We start with the two sequences, each numbered straight along the chain from its first residue.

The target, an ASCH domain-containing protein from Klosneuvirinae: MDKIVLSKEIQQPYLDWIKSGEKVYEGRLKTKIEEWGLKIGRRIKFYDKENPDSWVLIDVTSLPTFADFGTAYDVLGSELIPHKTKNEVIKLYNDLFHNSDEKINDTEPSQMIKDKGVIAFGMRVITMRPLLQ

The starting binder, a nanobody: QVQLVESGGGLVQAGGSLRLSCVVSGSTISNQRVGWYRQAPGKQRELVAAITIGGSTVYVDSVKGRFTISKDNAKKTVYLQMNSLKPEDTADYFCNLLPRAYGAEEVWGQGTQVTVSS

Modelled complex:
């Protein structure tokens, strides 16, 4: 195997949801994905910073773009973020991605998200660290 | 191998209508997300409308009430009915699939041009 592997931390419970197959798409600002140089076929190791023995290896399968995370959730549903409503998803991403002086609400995307757009890349699980030994 | 062939574009006056078609080969569309995207000159490709796996429709605000997405699973064809067309709808239009099982290689057709004259 001589694929180049990109290593990125991810928080729980999202790591476990990727491992279980409930979460199929990972959403980021488009500019972040461009910064990573992410393309279809690129391999990523996602790991839990607090428990580095917990990780998953995935291949990128698609790179669909969206104006914002609410629209991405309308299309992708629980495969973007399991167990959350649309407004919970909007708030989650607004809390992560907003301008420092920006007022945040839970029904509309932040100005940073509106300006930059979203990629919600598709993932195929290759292998993972077993949760039980 | 998935292939997508768009058709139905053309020149139309503002206020007019067009119906776009997208024939999909190499895959079914019955359990997949299907969508229409557009790309105006100098801009990035953007979503216009989609059908979710559950059958719900999604539209961007600029086309709500004017565009209707539909599909025929037996014909493996996705449609976009475009009414009350405006000059800002001028773009290349593309269909695409967002299936969980595909995506090691992103596949797009050549698109179909829509030009709306004022």
């Amino acid at each position: 195997m001589d694929k180049i592997v990109l290593s990125k931390e991810i928080q729980q419970p999202y790591l476990d949801w990727i491992k279980s197959g409930e979460k199929v798409y990972e959403g980021r600002l488009k500019t972040k994905i461009e910064e990573w140089g992410l393309k279809i076929g690129r391999r990523i190791k996602f790991y839990d910073k607090e428990n580095p023995d917990s990780w998953v290896l995935i291949d990128v399968t698609s790179l669909p773009t969206f104006a914002d995370f609410g629209t991405a959730y309308d299309v992708l549903g629980s495969e973007l973020i399991p167990h959350k409503t649309k407004n919970e998803v909007i708030k989650l991403y607004n809390d992560l991605f907003h301008n420092s002086d920006e007022k945040i609400n839970d029904t509309e995307p932040s100005q940073m998200i509106k300006d930059k757009g979203v990629i919600a890349f598709g993932m195929r699980v290759i292998t993972m660290r077993p949760l039980l030994q | 191998q998935v292939q997508l062939v768009e058709s139905g574009g053309g020149l139309v006056q503002a206020g007019g209508s067009l119906r776009l078609s997208c024939v999909v080969s190499g895959s079914t569309i019955s359990n997949q997300r299907v969508g229409w995207y557009r790309q105006a000159p100098g801009k990035q490709r953007e979503l216009v409308a989609a059908i979710t796996i559950g059958g719900s429709t999604v539209y961007v605000d600029s086309v709500k009430g004017r565009f209707t997405i539909s599909k025929d699973n037996a014909k493996k064809t996705v449609y976009l009915q475009m009414n009350s067309l405006k000059p800002e709808d001028t773009a290349d239009y593309f269909c695409n699939l967002l299936p969980r099982a595909y995506g090691a290689e992103e596949v797009w057709g050549q698109g179909t041009q829509v030009t709306v004259s004022s």

Nothing here has been measured: the structures, and every statement about how well something binds, come from computation.

Now the site. On the target, a helix offers Asp74, Val75 and Leu76, with Glu79 just beyond. Loop residues Ile40 and Leu63 to Phe66 add mostly greasy surface, and strands contribute Tyr25, Thr61, Ser62 and Arg124. On the binder, Arg33 in CDR1 reaches the helix and pairs with Glu79. Ala50, Thr52 and Val58 in CDR2 pack against Val75. In CDR3, Leu98 rests on Pro64 and Glu106 on Ile40. Framework residues Gln44, Arg45 and Leu47 meet Lys30, Thr65 and Phe66.

As each mutation comes up, try to guess what it does.

## Candidate 1: R33K and L98G

Two mutations on the starting design. Arg33 hydrogen-bonds to the backbone of target Val75 and Leu76, packs on both, and forms a salt bridge with Glu79. Leu98 packs on Pro64. With both changed, predicted binding is far weaker, and the starting design stays the best so far. The model finds no dependable placement, so there are no new contacts to read. Glycine removes Leu98's whole greasy side chain, which probably hurts, but the pair can't be separated.

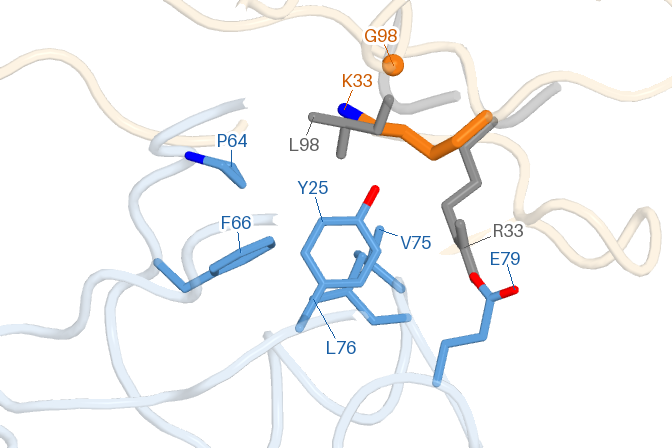
R33K and L98G laid onto the earlier design's pose, with old side chains gray, new ones orange, and target Tyr25, Pro64, Phe66, Val75, Leu76 and Glu79 blue. Here and below, any dashes link polar atoms that lie close in one sampled model; the text counts only contacts that most of the models share.

## Candidate 2: E106R

One mutation this time, again on the starting design. Glu106, in CDR3, packs on target Ile40. Arginine there reverses the charge and adds bulk. The modelled interface deteriorates badly, and the best design so far is unchanged. The complex is not placed reliably, so the contacts can't tell us why; the charge reversal is a reasonable suspect.

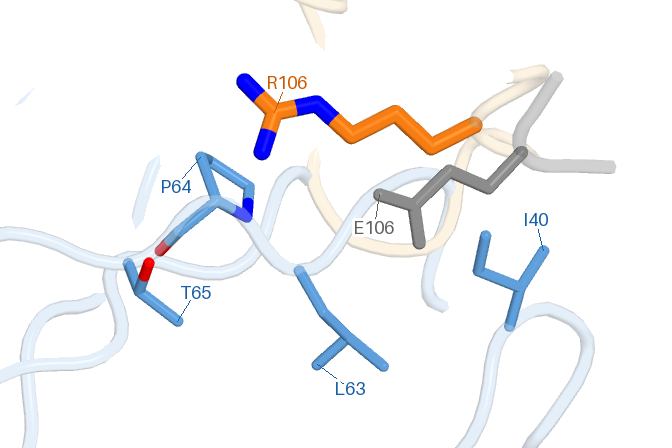
E106R laid onto the earlier design's pose, near target Ile40, Leu63, Pro64 and Thr65.

## Candidate 3: L98T

Here Leu98 changes alone. It packs on target Pro64, and threonine is smaller and more polar. This single mutation is expected to reduce affinity greatly, so it is not kept. Once more the model has no trustworthy pose. The likely reason is the loss of greasy surface beside a proline.

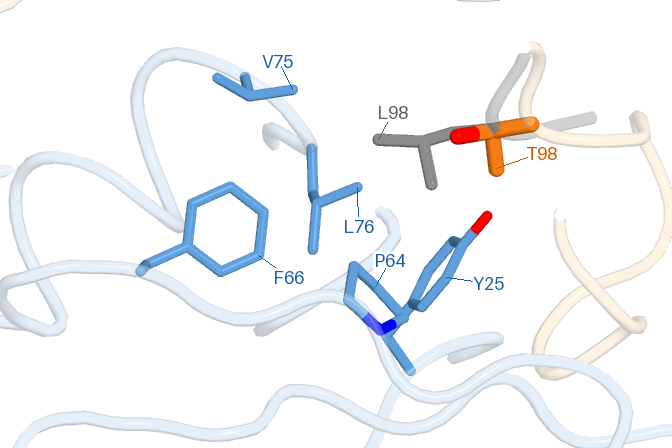
L98T laid onto the earlier design's pose, with target Tyr25, Pro64, Phe66, Val75 and Leu76.

## Candidate 4: R33H and G103F

Arg33 is the residue that holds the Val75–Leu76 backbone and Glu79. Gly103, in CDR3, only brushes target Thr61. Histidine replaces the first and phenylalanine the second. The pair is predicted to bind far more weakly, and we still carry the starting design. No clear binding pose emerges. Histidine is shorter than arginine and usually less charged, which may matter, but the bulky phenylalanine could be equally to blame.

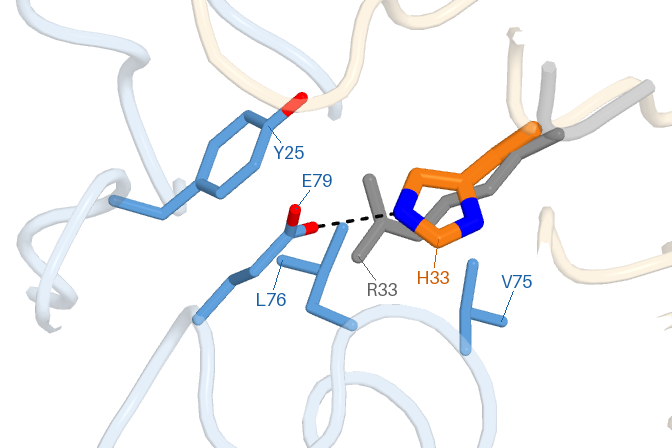
R33H beside target Tyr25, Val75, Leu76 and Glu79.

## Candidate 5: A104G and E105R

Two neighbors in CDR3. Ala104 grazes target Thr61, and Glu105 grazes Ile40. Alanine becomes glycine, and glutamate becomes arginine. The modelled interface improves, and this pair becomes the best design so far. Gly104 still only grazes Thr61, while Arg105 now packs on it. The longer side chain at 105 plausibly helps, though the pair can't be split.

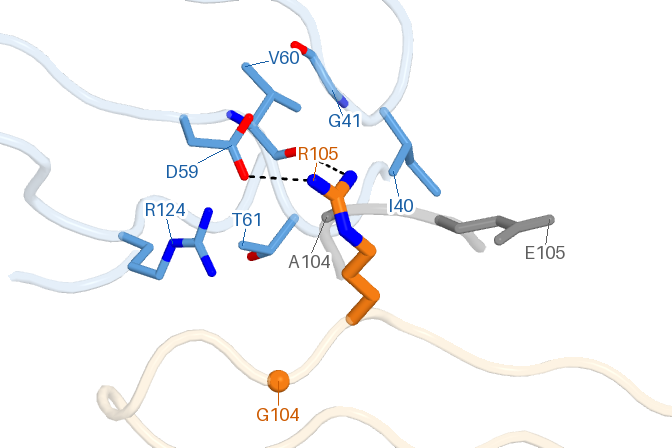
A104G and E105R, with the old binder laid onto the new pose, near target Ile40, Gly41, Asp59, Val60, Thr61 and Arg124.

## Candidate 6: R33H and G103F, on the new background

We have met this pair before, but now it sits on the design with Gly104 and Arg105. Arg33 makes the same contacts as at the start; Gly103 now lightly touches target Arg124. Predicted binding is weaker than the best so far, which stands. This time there is a pose to inspect. His33 keeps a hydrogen bond to Val75's backbone, packs on Val75 and Leu76, and hydrogen-bonds to Glu79, but the bond to Leu76's backbone and the salt bridge are gone. Phe103 finds no lasting partner. Losing the salt bridge fits the result, without proving it.

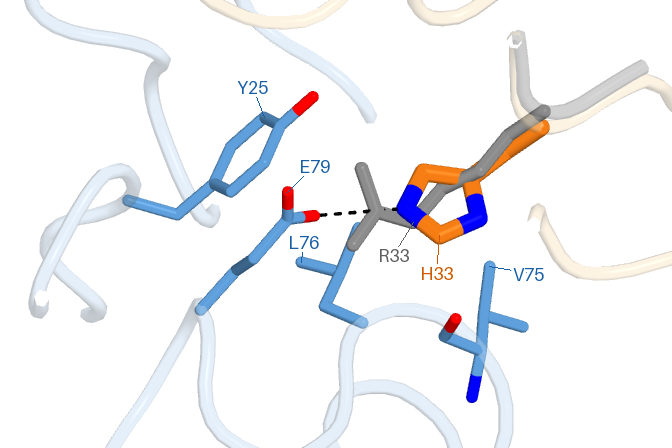
R33H on the updated design, beside target Tyr25, Val75, Leu76 and Glu79.

## Candidate 7: R33N and I53K

Arg33 becomes asparagine, while Ile53 in CDR2, which touches nothing on the target, becomes lysine. So a positive charge leaves one position and appears at another. The swap is expected to reduce affinity, and the best design so far holds. Lys53 does form a salt bridge with target Glu79, and Leu98 gains a backbone hydrogen bond to Tyr25. But Asn33 merely skims Val75 and Leu76. The new charge pair apparently doesn't make up for what the short, neutral asparagine gives away.

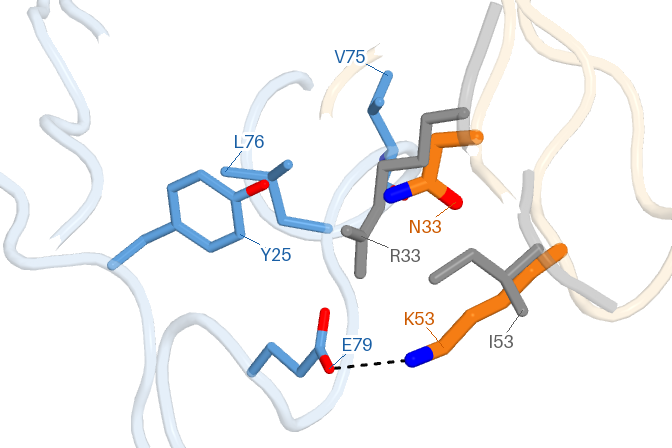
R33N and I53K, with target Tyr25, Val75, Leu76 and Glu79.

## Candidate 8: A50V and G103S

Ala50, in CDR2, packs on target Val75, and Gly103 lightly touches Arg124. Both gain a slightly larger side chain. Predicted binding is much weaker, and nothing is carried forward. The model can't settle the complex, so the contacts explain nothing. Added bulk in tight spots is one possibility, at either position.

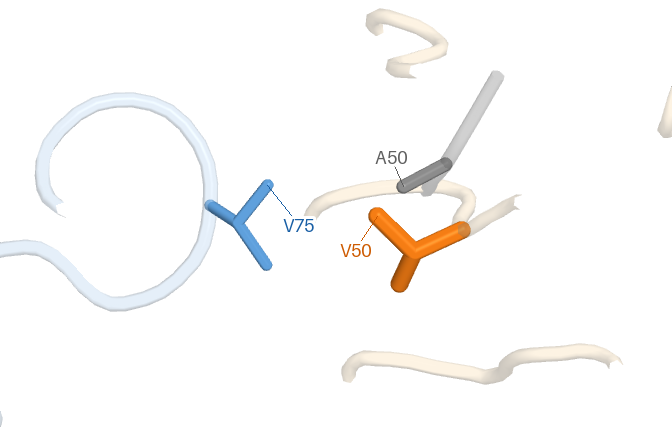
A50V beside target Val75.

## Candidate 9: L98V and E106G

Leu98 packs on target Pro64. Glu106 now does more than at the start: it packs on Ile40 and Ser62, shares a backbone-to-backbone hydrogen bond with Thr61, and uses its side chain to hydrogen-bond to Leu63's backbone. Valine trims the first; glycine strips the second. The pair is predicted to bind far more weakly and is dropped. No convincing pose comes back. Glycine can't make Glu106's side-chain contacts, which may be part of the loss.

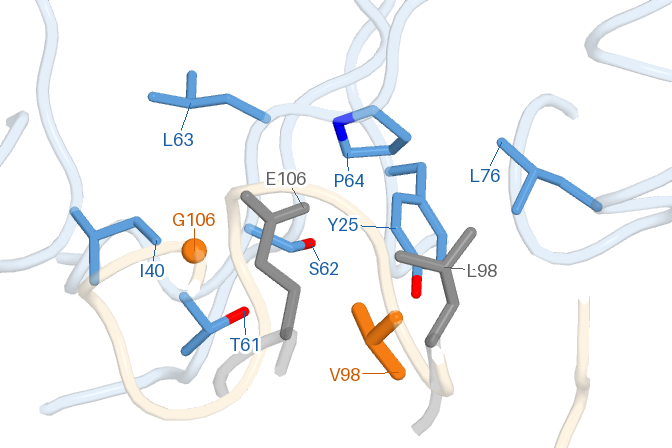
L98V and E106G laid onto the earlier design's pose, near target Tyr25, Ile40, Thr61, Ser62, Leu63, Pro64 and Leu76.

## Candidate 10: R100Y and G104A

Arg100, in CDR3, slightly touches target Val24 and Glu79; Gly104 slightly touches Thr61. Tyrosine and alanine replace them. Predicted affinity is about the same, so the best design so far stays in place. Tyr100 gains a backbone hydrogen bond to Tyr25, and binder Tyr102 hydrogen-bonds to Val125's backbone, but Thr52 no longer packs on Val75. Gains and losses may roughly cancel.

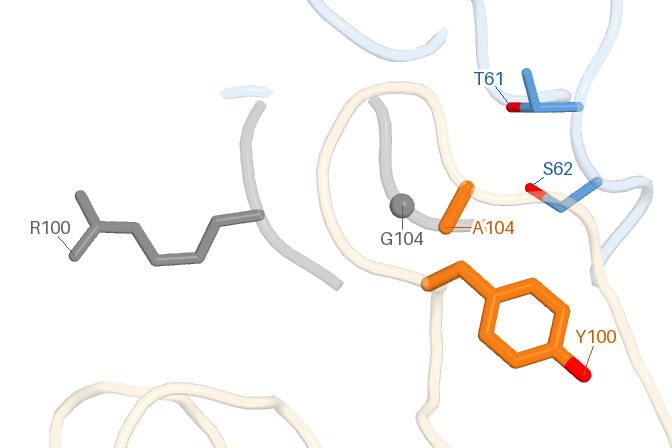
R100Y and G104A, with the old binder laid onto the new pose, near target Thr61 and Ser62.

## Candidate 11: Q32N

Gln32 sits in CDR1 and has no lasting contact with the target. Asparagine is the same chemistry, one carbon shorter. The single change is expected to enhance affinity, and it becomes part of the best design so far. Asn32 doesn't touch the target either. Elsewhere, Leu98 now also packs on Tyr25 and Tyr102 on Arg124, while Pro99 loses a backbone hydrogen bond to Tyr25. Any benefit must be indirect, and the contacts don't show how it arises.

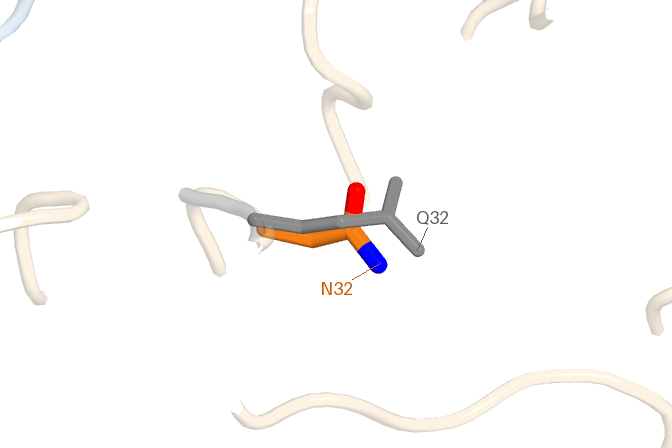
Q32N, with no target residue close enough to be drawn.

## Candidate 12: R105S and E106R

Arg105 now packs on target Ile40 and Thr61 and forms a salt bridge with Asp59, though it also lies near the like charge of Arg124. Glu106 keeps its contacts with Ile40, Thr61, Ser62 and Leu63. Serine and arginine take their places. The modelled interface deteriorates severely, and the best stands. No pose can be trusted. Serine can't form the salt bridge, and E106R alone already looked harmful on the starting design.

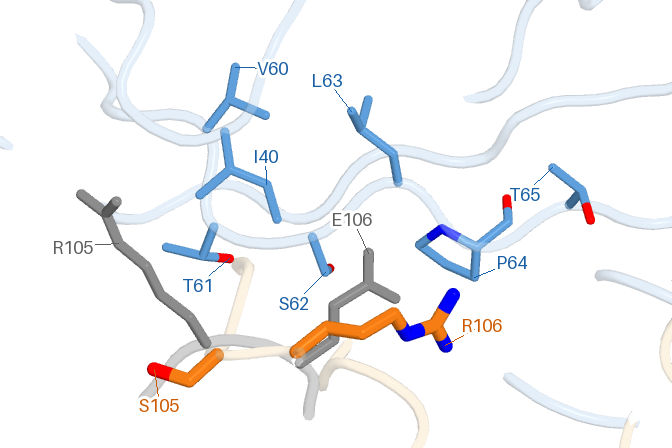
R105S and E106R laid onto the earlier design's pose, near target Ile40, Val60, Thr61, Ser62, Leu63, Pro64 and Thr65.

## Candidate 13: L98V and R105G

Leu98 packs on target Tyr25 and Pro64; Arg105 holds Asp59, Ile40 and Thr61. Both side chains shrink, one to valine and one to glycine. Predicted binding is again far weaker, and neither mutation is kept. The model offers no usable placement. Lost side-chain surface would fit, but the two share the blame.

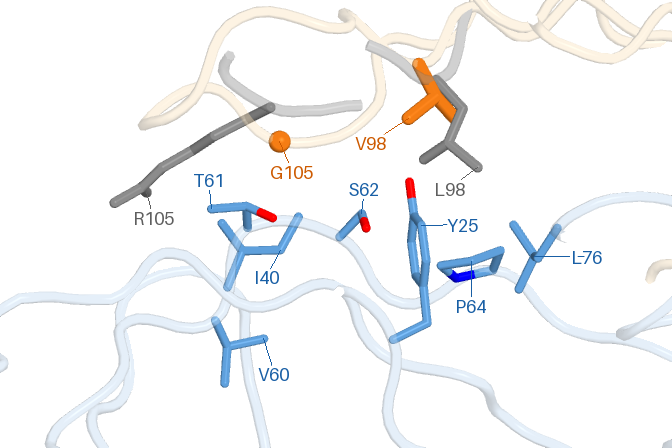
L98V and R105G laid onto the earlier design's pose, near target Tyr25, Ile40, Val60, Thr61, Ser62, Pro64 and Leu76.

## Candidate 14: V58Q and G103S

Val58, in CDR2, packs on target Asp74 and Val75. Gly103 has no steady contact at this stage. Glutamine and serine come in. The pair is predicted to bind much more weakly, leaving the best design so far untouched. Its pose is too uncertain to read. A polar glutamine probably suits Val75 less well than valine does, but serine at 103 may contribute.

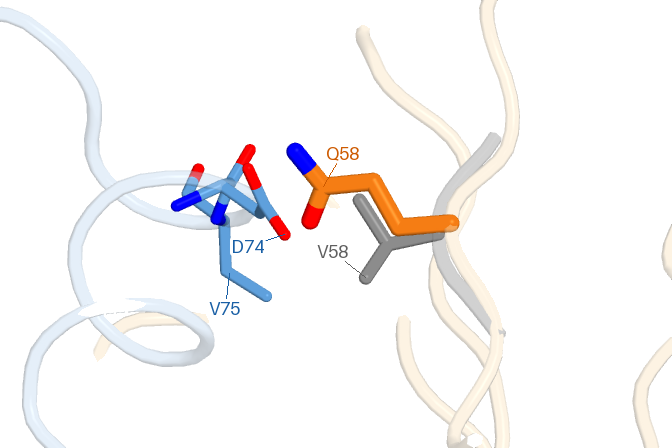
V58Q laid onto the earlier design's pose, beside target Asp74 and Val75.

## Candidate 15: P99I and Y102E

Pro99 grazes target Tyr25, and Tyr102 packs on Arg124. Isoleucine and glutamate replace them. The modelled interface improves by a large margin, and the pair joins the best design so far. Yet Ile99 has no steady contact, and Glu102 only grazes Thr61 and Arg124. Leu98 stops packing on Pro64, and Arg105 loses Ile40 and Asp59. In return, Gly103 gains backbone hydrogen bonds with Thr61 and Met123, and Gly104 one to Ser62. Those new bonds may explain the gain; which mutation brings them is unknown.

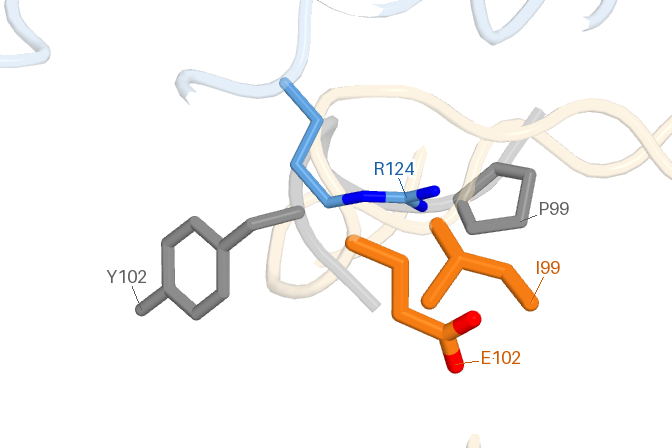
P99I and Y102E, with target Arg124.

## Candidate 16: G103S and R105N

Gly103 now makes backbone hydrogen bonds with target Thr61 and Met123. Arg105 only grazes Thr61 and Ser62. Serine and asparagine replace them. Predicted binding is far weaker, so the previous best remains. Ser103 keeps the bond to Thr61 and packs on Arg124, but loses the one with Met123. Asn105 grazes Thr61 and Arg124, and Glu106 loses its backbone bond with Thr61. Fewer backbone hydrogen bonds fit the drop, though the pair leaves the cause shared.

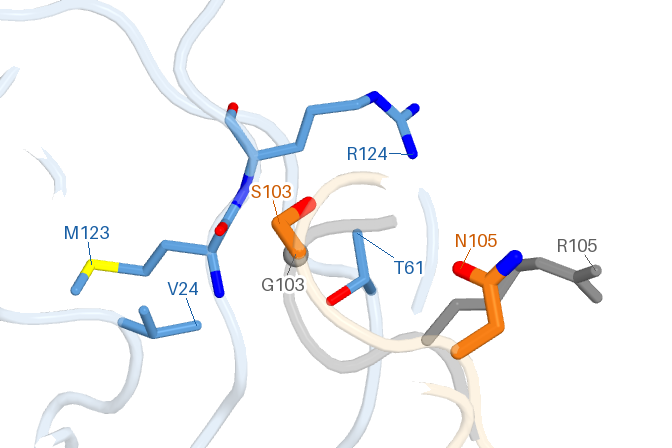
G103S and R105N, near target Val24, Thr61, Met123 and Arg124.

## Where we end up

The overall best is the candidate that added P99I and Y102E, on top of A104G, E105R and Q32N. It is predicted to bind far more tightly than the starting design.

The final binder: QVQLVESGGGLVQAGGSLRLSCVVSGSTISNNRVGWYRQAPGKQRELVAAITIGGSTVYVDSVKGRFTISKDNAKKTVYLQMNSLKPEDTADYFCNLLIRAEGGREVWGQGTQVTVSS

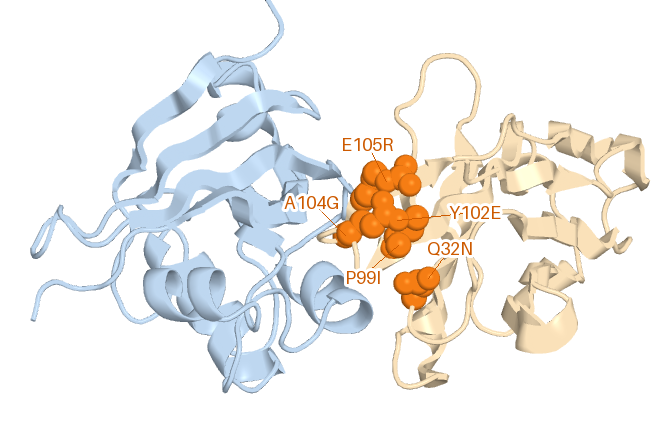
The whole final complex, target pale blue and binder pale orange, with the side chains that differ from the start as orange spheres.

## What this target wants from a binder

The predictions favor an arginine at 33, where it can hold the Val75–Leu76 backbone and pair with Glu79. Lysine, histidine and asparagine all look worse, though each came with a second mutation.

They favor leucine at 98, against Tyr25 or Pro64. Threonine alone is heavily penalized, and glycine and valine fare badly in pairs. Glutamate suits 106, beside Ile40, Ser62 and Leu63; arginine alone is strongly disfavored there.

Around Val75, small or greasy side chains at 50 and 58 look sensible, but each was tested only once, alongside a change at 103. Glycine at 103 seems worth keeping near Thr61 and Met123: phenylalanine and serine never helped, always in company.

Arginine at 105 arrived in a helpful pair, and its replacements all did poorly in pairs. Its salt bridge to Asp59 is absent from the final model, so that bond doesn't look essential. Isoleucine at 99 and glutamate at 102 are favored together, and asparagine at 32 helps for reasons we can't see.

What to avoid, then, is trimming Leu98, reversing the charge at 106, or giving up Arg33's grip on the helix.